Mutating an antibody Fv against a biotin-binding subunit

The starting design was an antibody Fv of 227 residues, modelled against the biotin-binding subunit of a carboxyl transferase from Fervidicoccus fontis. Its heavy and light chains sat together around a short, methionine-rich stretch of the target.

The target, possibly one domain of the subunit: MVVVTSKVPGKIVDILVKDGDEVKKNQVLLKIESMKMIIETRSPKDGKVEKIFVSKGDFVQKDKPLLEIS

The starting design: VH: EVKLEESGGGLVQPGGSMKLSCAASGFSFSEVVMDWVRQSPEKGLEWVAEIDKKEENYATNYAESVKGRFTISRDDSRSVVYLQMNNLKPEDTGIYYCTGNPPMYWGQGTTLTVSS VL: DIVLTQSPASLAVSLGQRATISCRASESLDEGGFIFLNWFQQKAGQPPKFLIYAGDVLHSGVPARFSGSGSGTDFSLIIHPVEEDDTAVYFCQQWVKIPYTFGGGTKLEIK

Residues are numbered sequentially along each chain, not by an antibody scheme. Every structure described here, and every gain, loss or neutral result, was estimated by computation rather than measured.

Target M35, K36, M37 and I38 formed the centre of the site. Heavy N101, in CDR-H3, lay against target M37 and I38 and hydrogen-bonded to the backbone of the latter. Light F34, F36, F50, Y53 and W95 gathered around the two methionines, while light V57 reached target K7. Salt bridges joined heavy E31 to target K31, heavy E50 to target K36, and heavy K53 to target E33. Each variant was made from, and compared with, the best design so far, called the parent sequence.

Heavy N101E + light F34I gave a large predicted loss. The variant could not be placed reliably on the target, so its contacts were unknown. It put a charge where asparagine had bonded to the target backbone, and removed a ring that had covered target V8, S34 and M35. Either mutation could have been responsible.

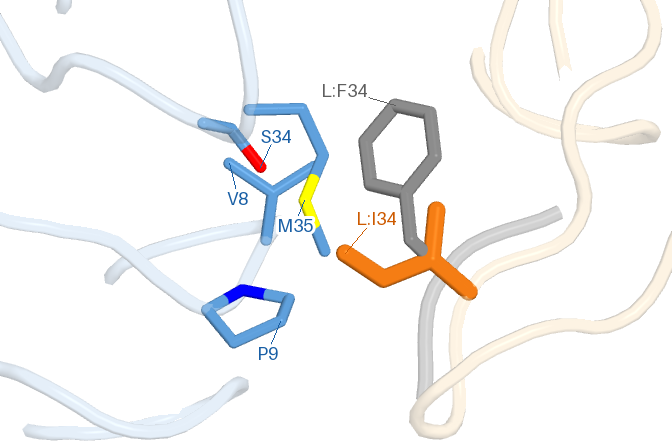
Light F34I is overlaid on the parent pose near target V8, P9, S34 and M35, with the old side chain gray, the new one orange and target residues blue. Only one of the repeated predictions is pictured each time, with dashes for its possible hydrogen bonds; some don't hold up in repeat predictions, and the text doesn't count them.

With heavy M104I + heavy Y105N, the predicted loss was large, and no dependable binding arrangement emerged. Heavy M104 had rested on target M37, whereas heavy Y105 had no consistent contact. A branched side chain may have fitted poorly, or the tyrosine may have been supporting CDR-H3.

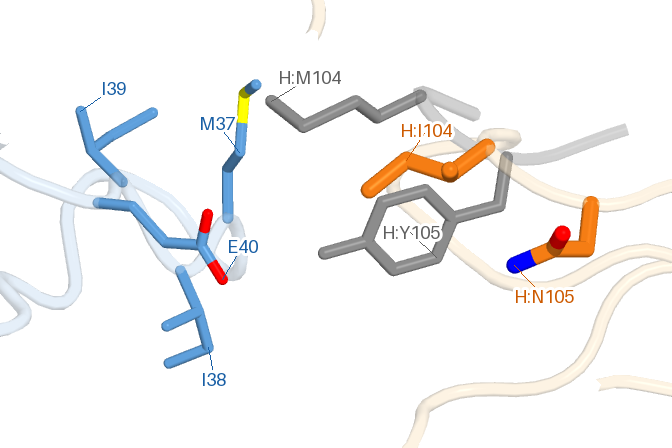
Heavy M104I + heavy Y105N are shown with target M37, I38, I39 and E40.

Heavy K53R + heavy N101V + heavy M104I produced a large predicted loss and left the complex uncertain. Arginine kept the charge that had paired with target E33, but valine has no side-chain group for hydrogen bonding, and both CDR-H3 mutations altered residues touching target M37. Their effects could not be separated.

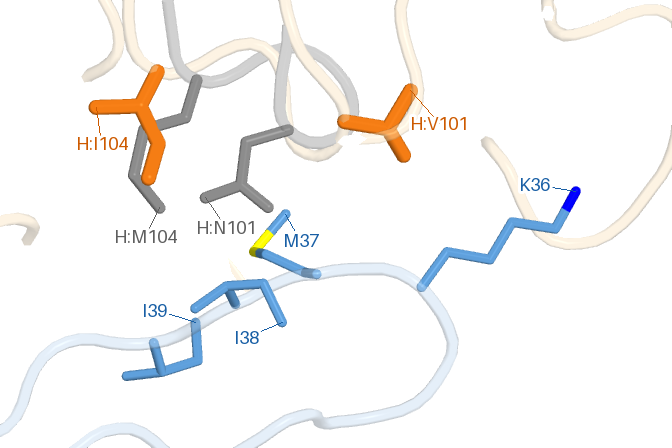
Heavy N101V + heavy M104I are overlaid on the parent pose beside target K36, M37, I38 and I39.

For heavy S28A + heavy N101S, the result was a large predicted loss, again without a trustworthy pose. Heavy S28 had only grazed target K31, which made heavy position 101 the likelier cause. Serine is polar, but it may have been too short to reach the backbone of target I38.

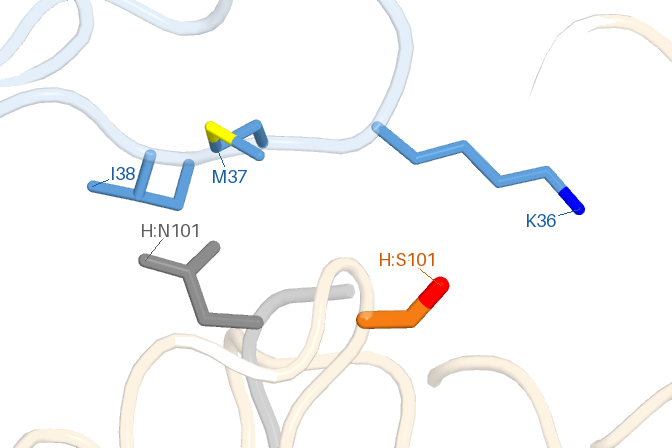
Heavy N101S is overlaid on the parent pose near target K36, M37 and I38.

Heavy S28T + heavy P102T brought a predicted gain and became the parent sequence. Heavy T28 brushed target K31 as serine had, and heavy T102 only skimmed target K36 and M37, where proline had pressed against the lysine. These contacts did not explain the gain, although replacing proline might have let the loop relax.

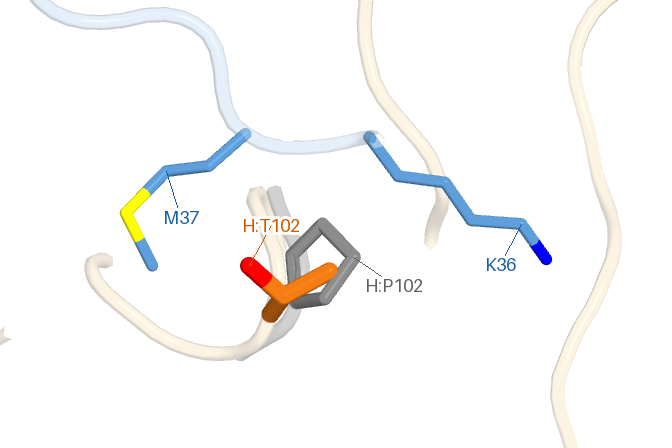
Heavy P102T is shown beside target K36 and M37.

Heavy E31D + heavy N101K + light F34W led to a large predicted loss, with no reliable placement. The mutations shortened the acid paired with target K31, put a long cation at the backbone-bonding position, and enlarged the ring beside target M35. The outcome fitted a need for heavy N101 without isolating it.

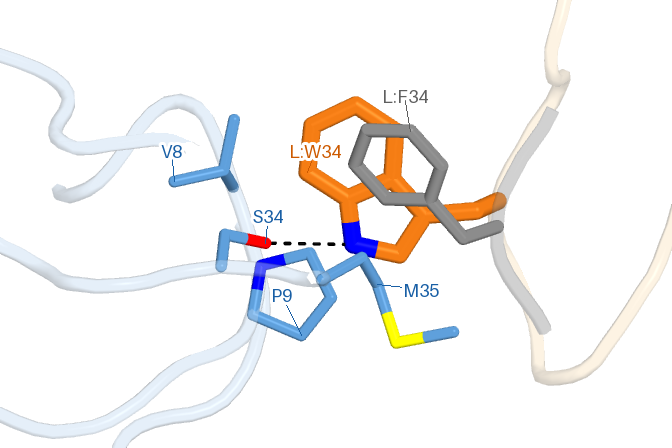
Light F34W is shown with target V8, P9, S34 and M35.

Heavy E50D + light F36L + light N38V left the prediction essentially unchanged and was not kept. The shorter heavy D50 lost the salt bridge to target K36, light L36 still lay against target M35, and light V38 gave up a faint contact with target M37. Light W95 left both methionines, but new contacts, including heavy P103 with target M37 and light Y53 with target M35, may have compensated.

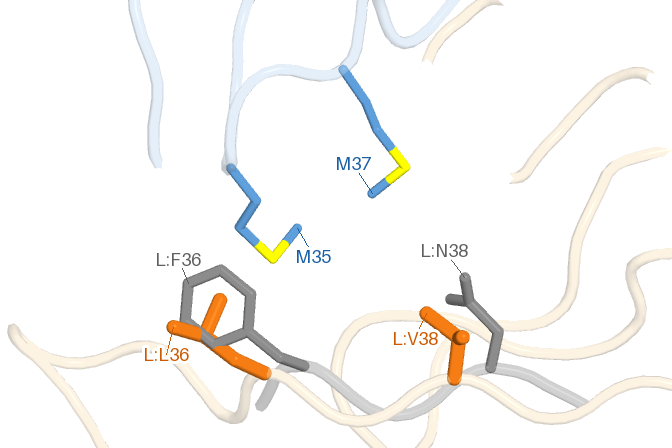
Light F36L + light N38V are shown near target M35 and M37.

Light F36Y + light W95H yielded a predicted gain, and both mutations were carried forward. Tyrosine preserved the contact with target M35, while the smaller histidine only brushed the methionines that tryptophan had covered. Heavy T102 gained a hydrogen bond to the backbone of target K36, and light F34 reached target P9, though heavy M104 left target M37. Less bulk may have let the target settle differently.

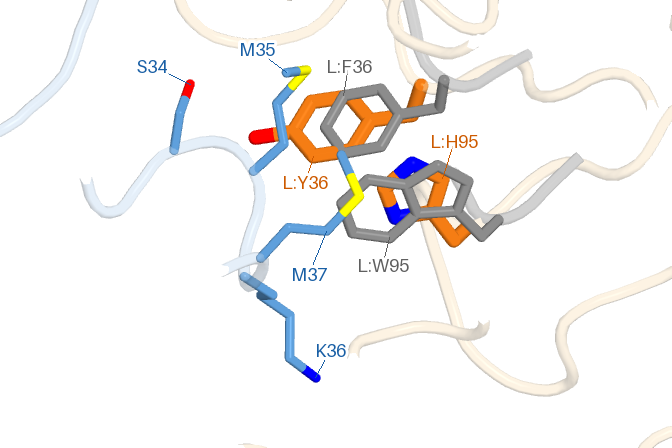
Light W95H + light F36Y are shown with target S34, M35, K36 and M37.

From light Y53N + light V57A came a large predicted loss. Light Y53, although a framework residue, had spanned target V8, M35, M37 and I39, and asparagine retained only target M37. Alanine also loosened the contact with target K7. A new salt bridge from heavy D52 to target K36 apparently could not make up for the lost nonpolar coverage.

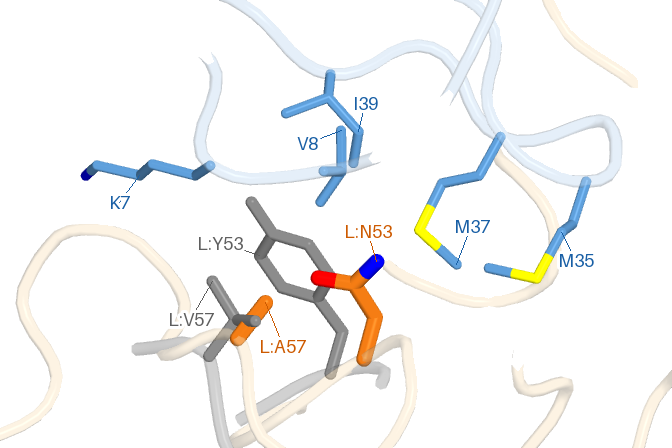
Light Y53N + light V57A are shown with target K7, V8, M35, M37 and I39.

Heavy T102I + light F34Y resulted in a predicted loss. Isoleucine lay against target K36 and M37 but lacked threonine's hydroxyl, and the backbone hydrogen bond disappeared. Light Y34 touched target V8, P9 and S34 while leaving target M35, and light Y100 lost its hydrogen bond to target K36. The added packing seemed a poor exchange for those interactions.

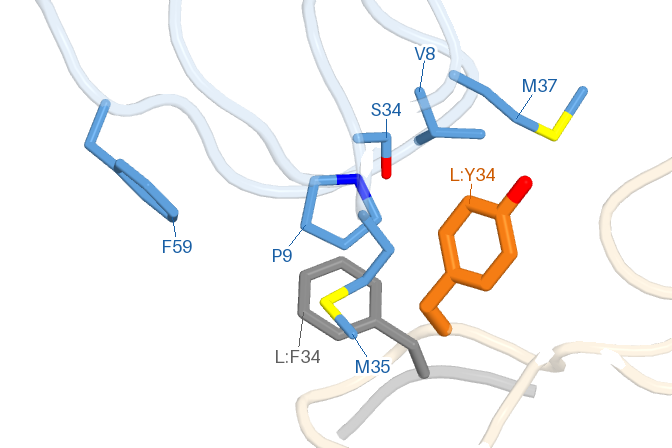
Light F34Y is shown among target V8, P9, S34, M35, M37 and F59.

Heavy V33P + light G33E registered a predicted gain and became the parent sequence. Where glycine had made no lasting contact, light E33 rested on target P9 and hydrogen-bonded to target Q61. Heavy P33, like valine, only grazed target K36, but heavy D52 formed a salt bridge with that lysine. The wider footprint, a stiffer CDR-H1, or both could have helped.

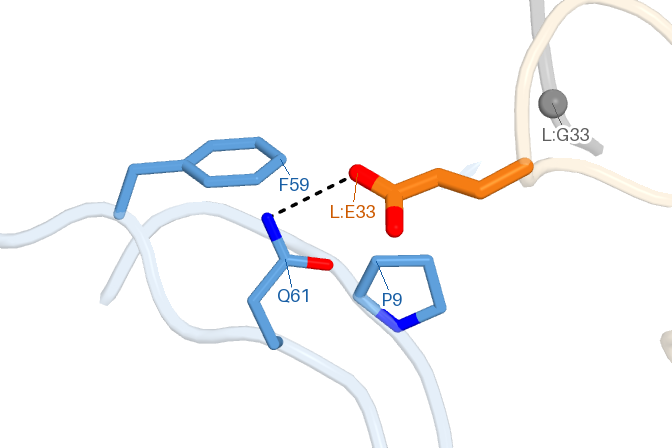
Light G33E is shown near target P9, F59 and Q61.

Heavy E31Y + light V57Y incurred a large predicted loss. Heavy Y31 gave up the salt bridge to target K31 for glancing contacts. Light Y57 added hydrogen bonds to target K62 and the backbone of target K7, and touched target V8 as light Y53 withdrew from it. With so much gained, the contacts did not readily explain the size of the loss.

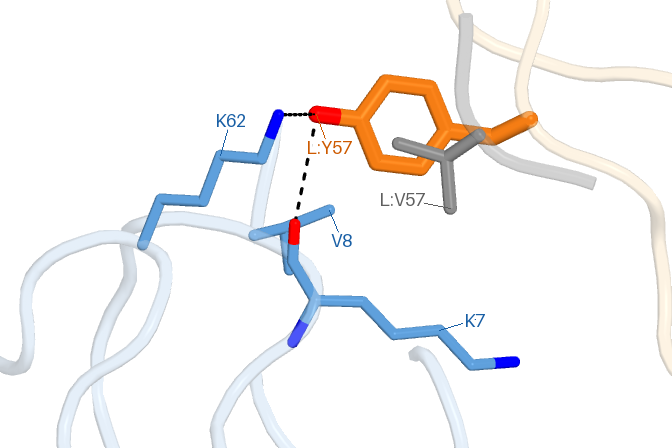
Light V57Y is shown with target K7, V8 and K62.

For heavy K53R + heavy N101L, the predicted loss was large. Arginine maintained the salt bridge to target E33, but leucine lost the backbone hydrogen bond and scarcely reached target I38. The pose shifted, parting heavy E31 from target K31, heavy V32 from target I38, and heavy D52 from target K36. This suggested that the asparagine helped hold the heavy chain in register.

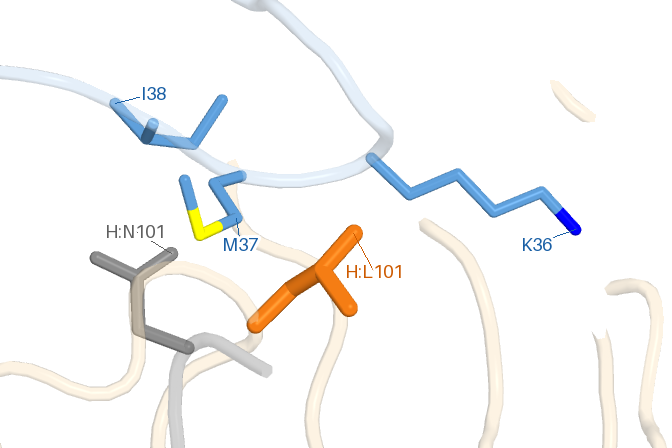
Heavy N101L is shown beside target K36, M37 and I38.

Heavy E31S + light Y36K was predicted to be neutral, so the parent sequence stayed. Serine removed the salt bridge to target K31 but also a likely repulsion from target D14, and the two may have cancelled. Light K36 still lay against target M35, presumably through its hydrocarbon stem. The salt bridge therefore looked dispensable, and unlikely by itself to explain the loss in the heavy E31Y variant.

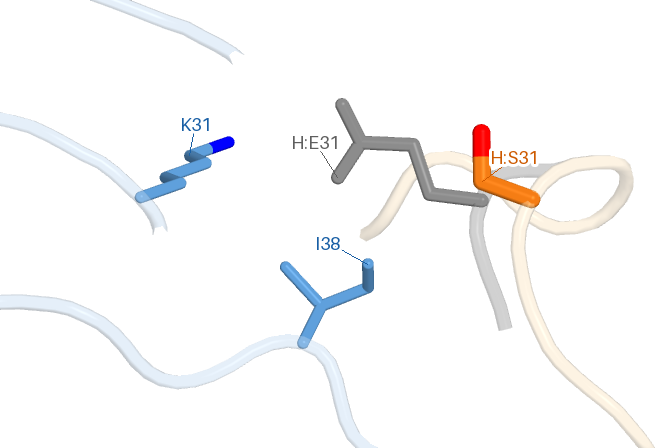
Heavy E31S is shown near target K31 and I38.

Heavy P103L + light E31D + light I98V gave a predicted gain, and all three entered the parent sequence. None of these positions consistently touched the target before or after. Heavy M104 regained target M37 while light A54 left target M35, so any benefit was probably indirect, perhaps through loop shape.

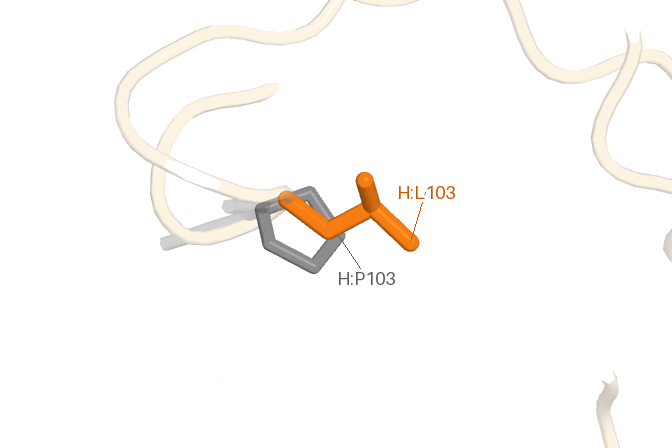
Heavy P103L is shown with no target residue near enough to draw.

Light Y53Q + light S60T caused a large predicted loss. Glutamine only skimmed target M37 and I39, where tyrosine had covered both along with target V8. Light T60 lost a marginal contact with target R42. As in the earlier asparagine variant, removing the ring from this hydrophobic patch seemed the likelier cause.

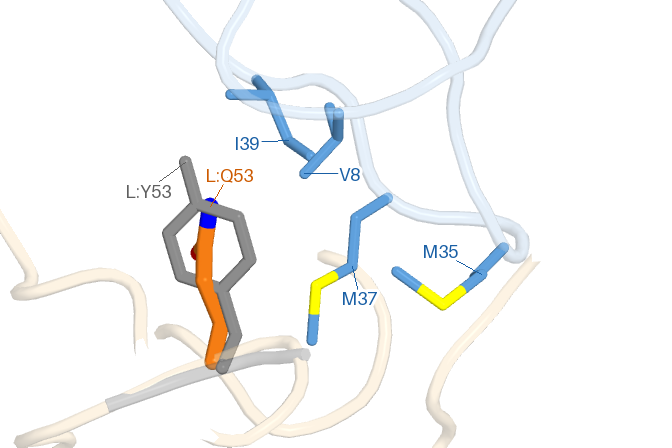
Light Y53Q is shown with target V8, M35, M37 and I39.

With heavy T28Y + light V57W came a large predicted loss. Heavy Y28 gained packing and a hydrogen bond with target D14, and light W57 stayed against target K7, so the contacts offered no clear reason. Variants carrying alanine, tyrosine or tryptophan at light position 57 had all fared badly, hinting that valine's size suited it, though each carried another mutation.

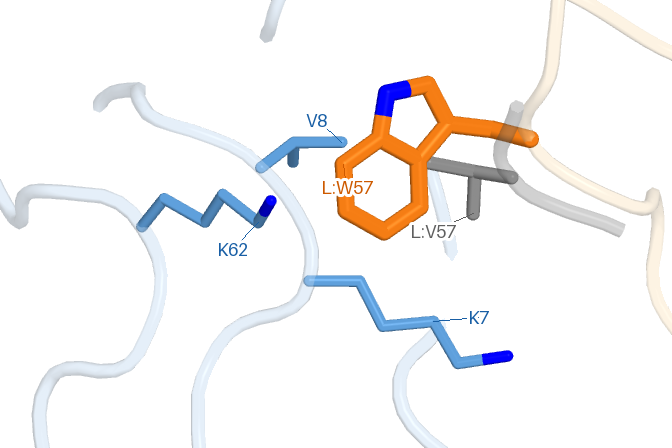
Light V57W is shown beside target K7, V8 and K62.

Light A54I + light Y100W returned a large predicted loss. Isoleucine made fuller contact with target V8 and M35 than alanine had, but tryptophan lost the tyrosine's hydrogen bond to target K36. That bond may have mattered more than the added packing, or the larger side chains may have crowded the site.

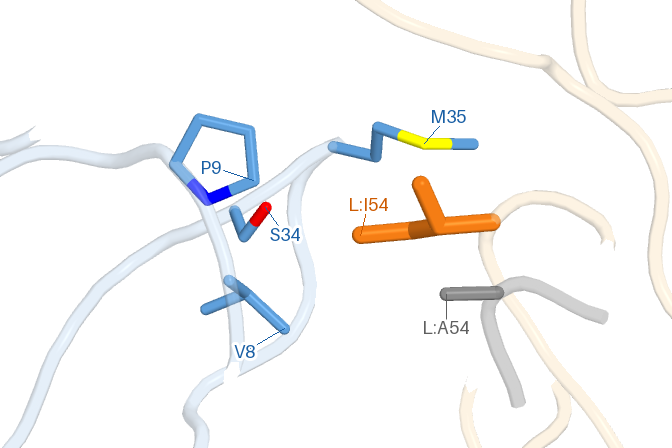
Light A54I is shown with target V8, P9, S34 and M35.

The best design overall was the parent sequence established by heavy P103L + light E31D + light I98V: VH: EVKLEESGGGLVQPGGSMKLSCAASGFTFSEVPMDWVRQSPEKGLEWVAEIDKKEENYATNYAESVKGRFTISRDDSRSVVYLQMNNLKPEDTGIYYCTGNTLMYWGQGTTLTVSS VL: DIVLTQSPASLAVSLGQRATISCRASESLDDGEFIYLNWFQQKAGQPPKFLIYAGDVLHSGVPARFSGSGSGTDFSLIIHPVEEDDTAVYFCQQHVKVPYTFGGGTKLEIK

It carried heavy S28T + V33P + P102T + P103L and light E31D + G33E + F36Y + W95H + I98V. Together they gave a large predicted gain over the start, with a confidently modelled interface.

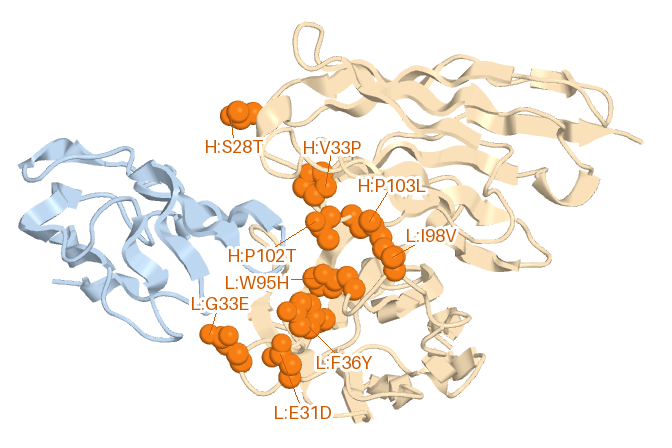
The whole final complex shows the target in pale blue, the binder in pale orange, and side chains that differ from the start as orange spheres.

The predictions favored a binder that met the target backbone with compact polar side chains: heavy N101 at target I38 and heavy T102 at target K36. They also favored complementary partners for the target's charges, with heavy E50, heavy D52 and the hydroxyl of light Y100 around target K36, and heavy K53 opposite target E33. The nonpolar surface was best covered by light Y53 over target V8, M37 and I39, light F34, Y36 and H95 around target M35, heavy M104 on target M37, and heavy V32 on target I38. At the edge, light V57 met target K7 and light E33 reached target P9.

Heavy positions 31 and 50 and light position 36 tolerated some substitutions. The changes to avoid, judging from variants that always combined mutations, were replacing heavy N101, removing the ring of light Y53, resizing light V57, putting isoleucine at heavy position 104, and trading the hydrogen bonds to target K36 for bulk. Extra contacts alone did not reliably bring a predicted gain.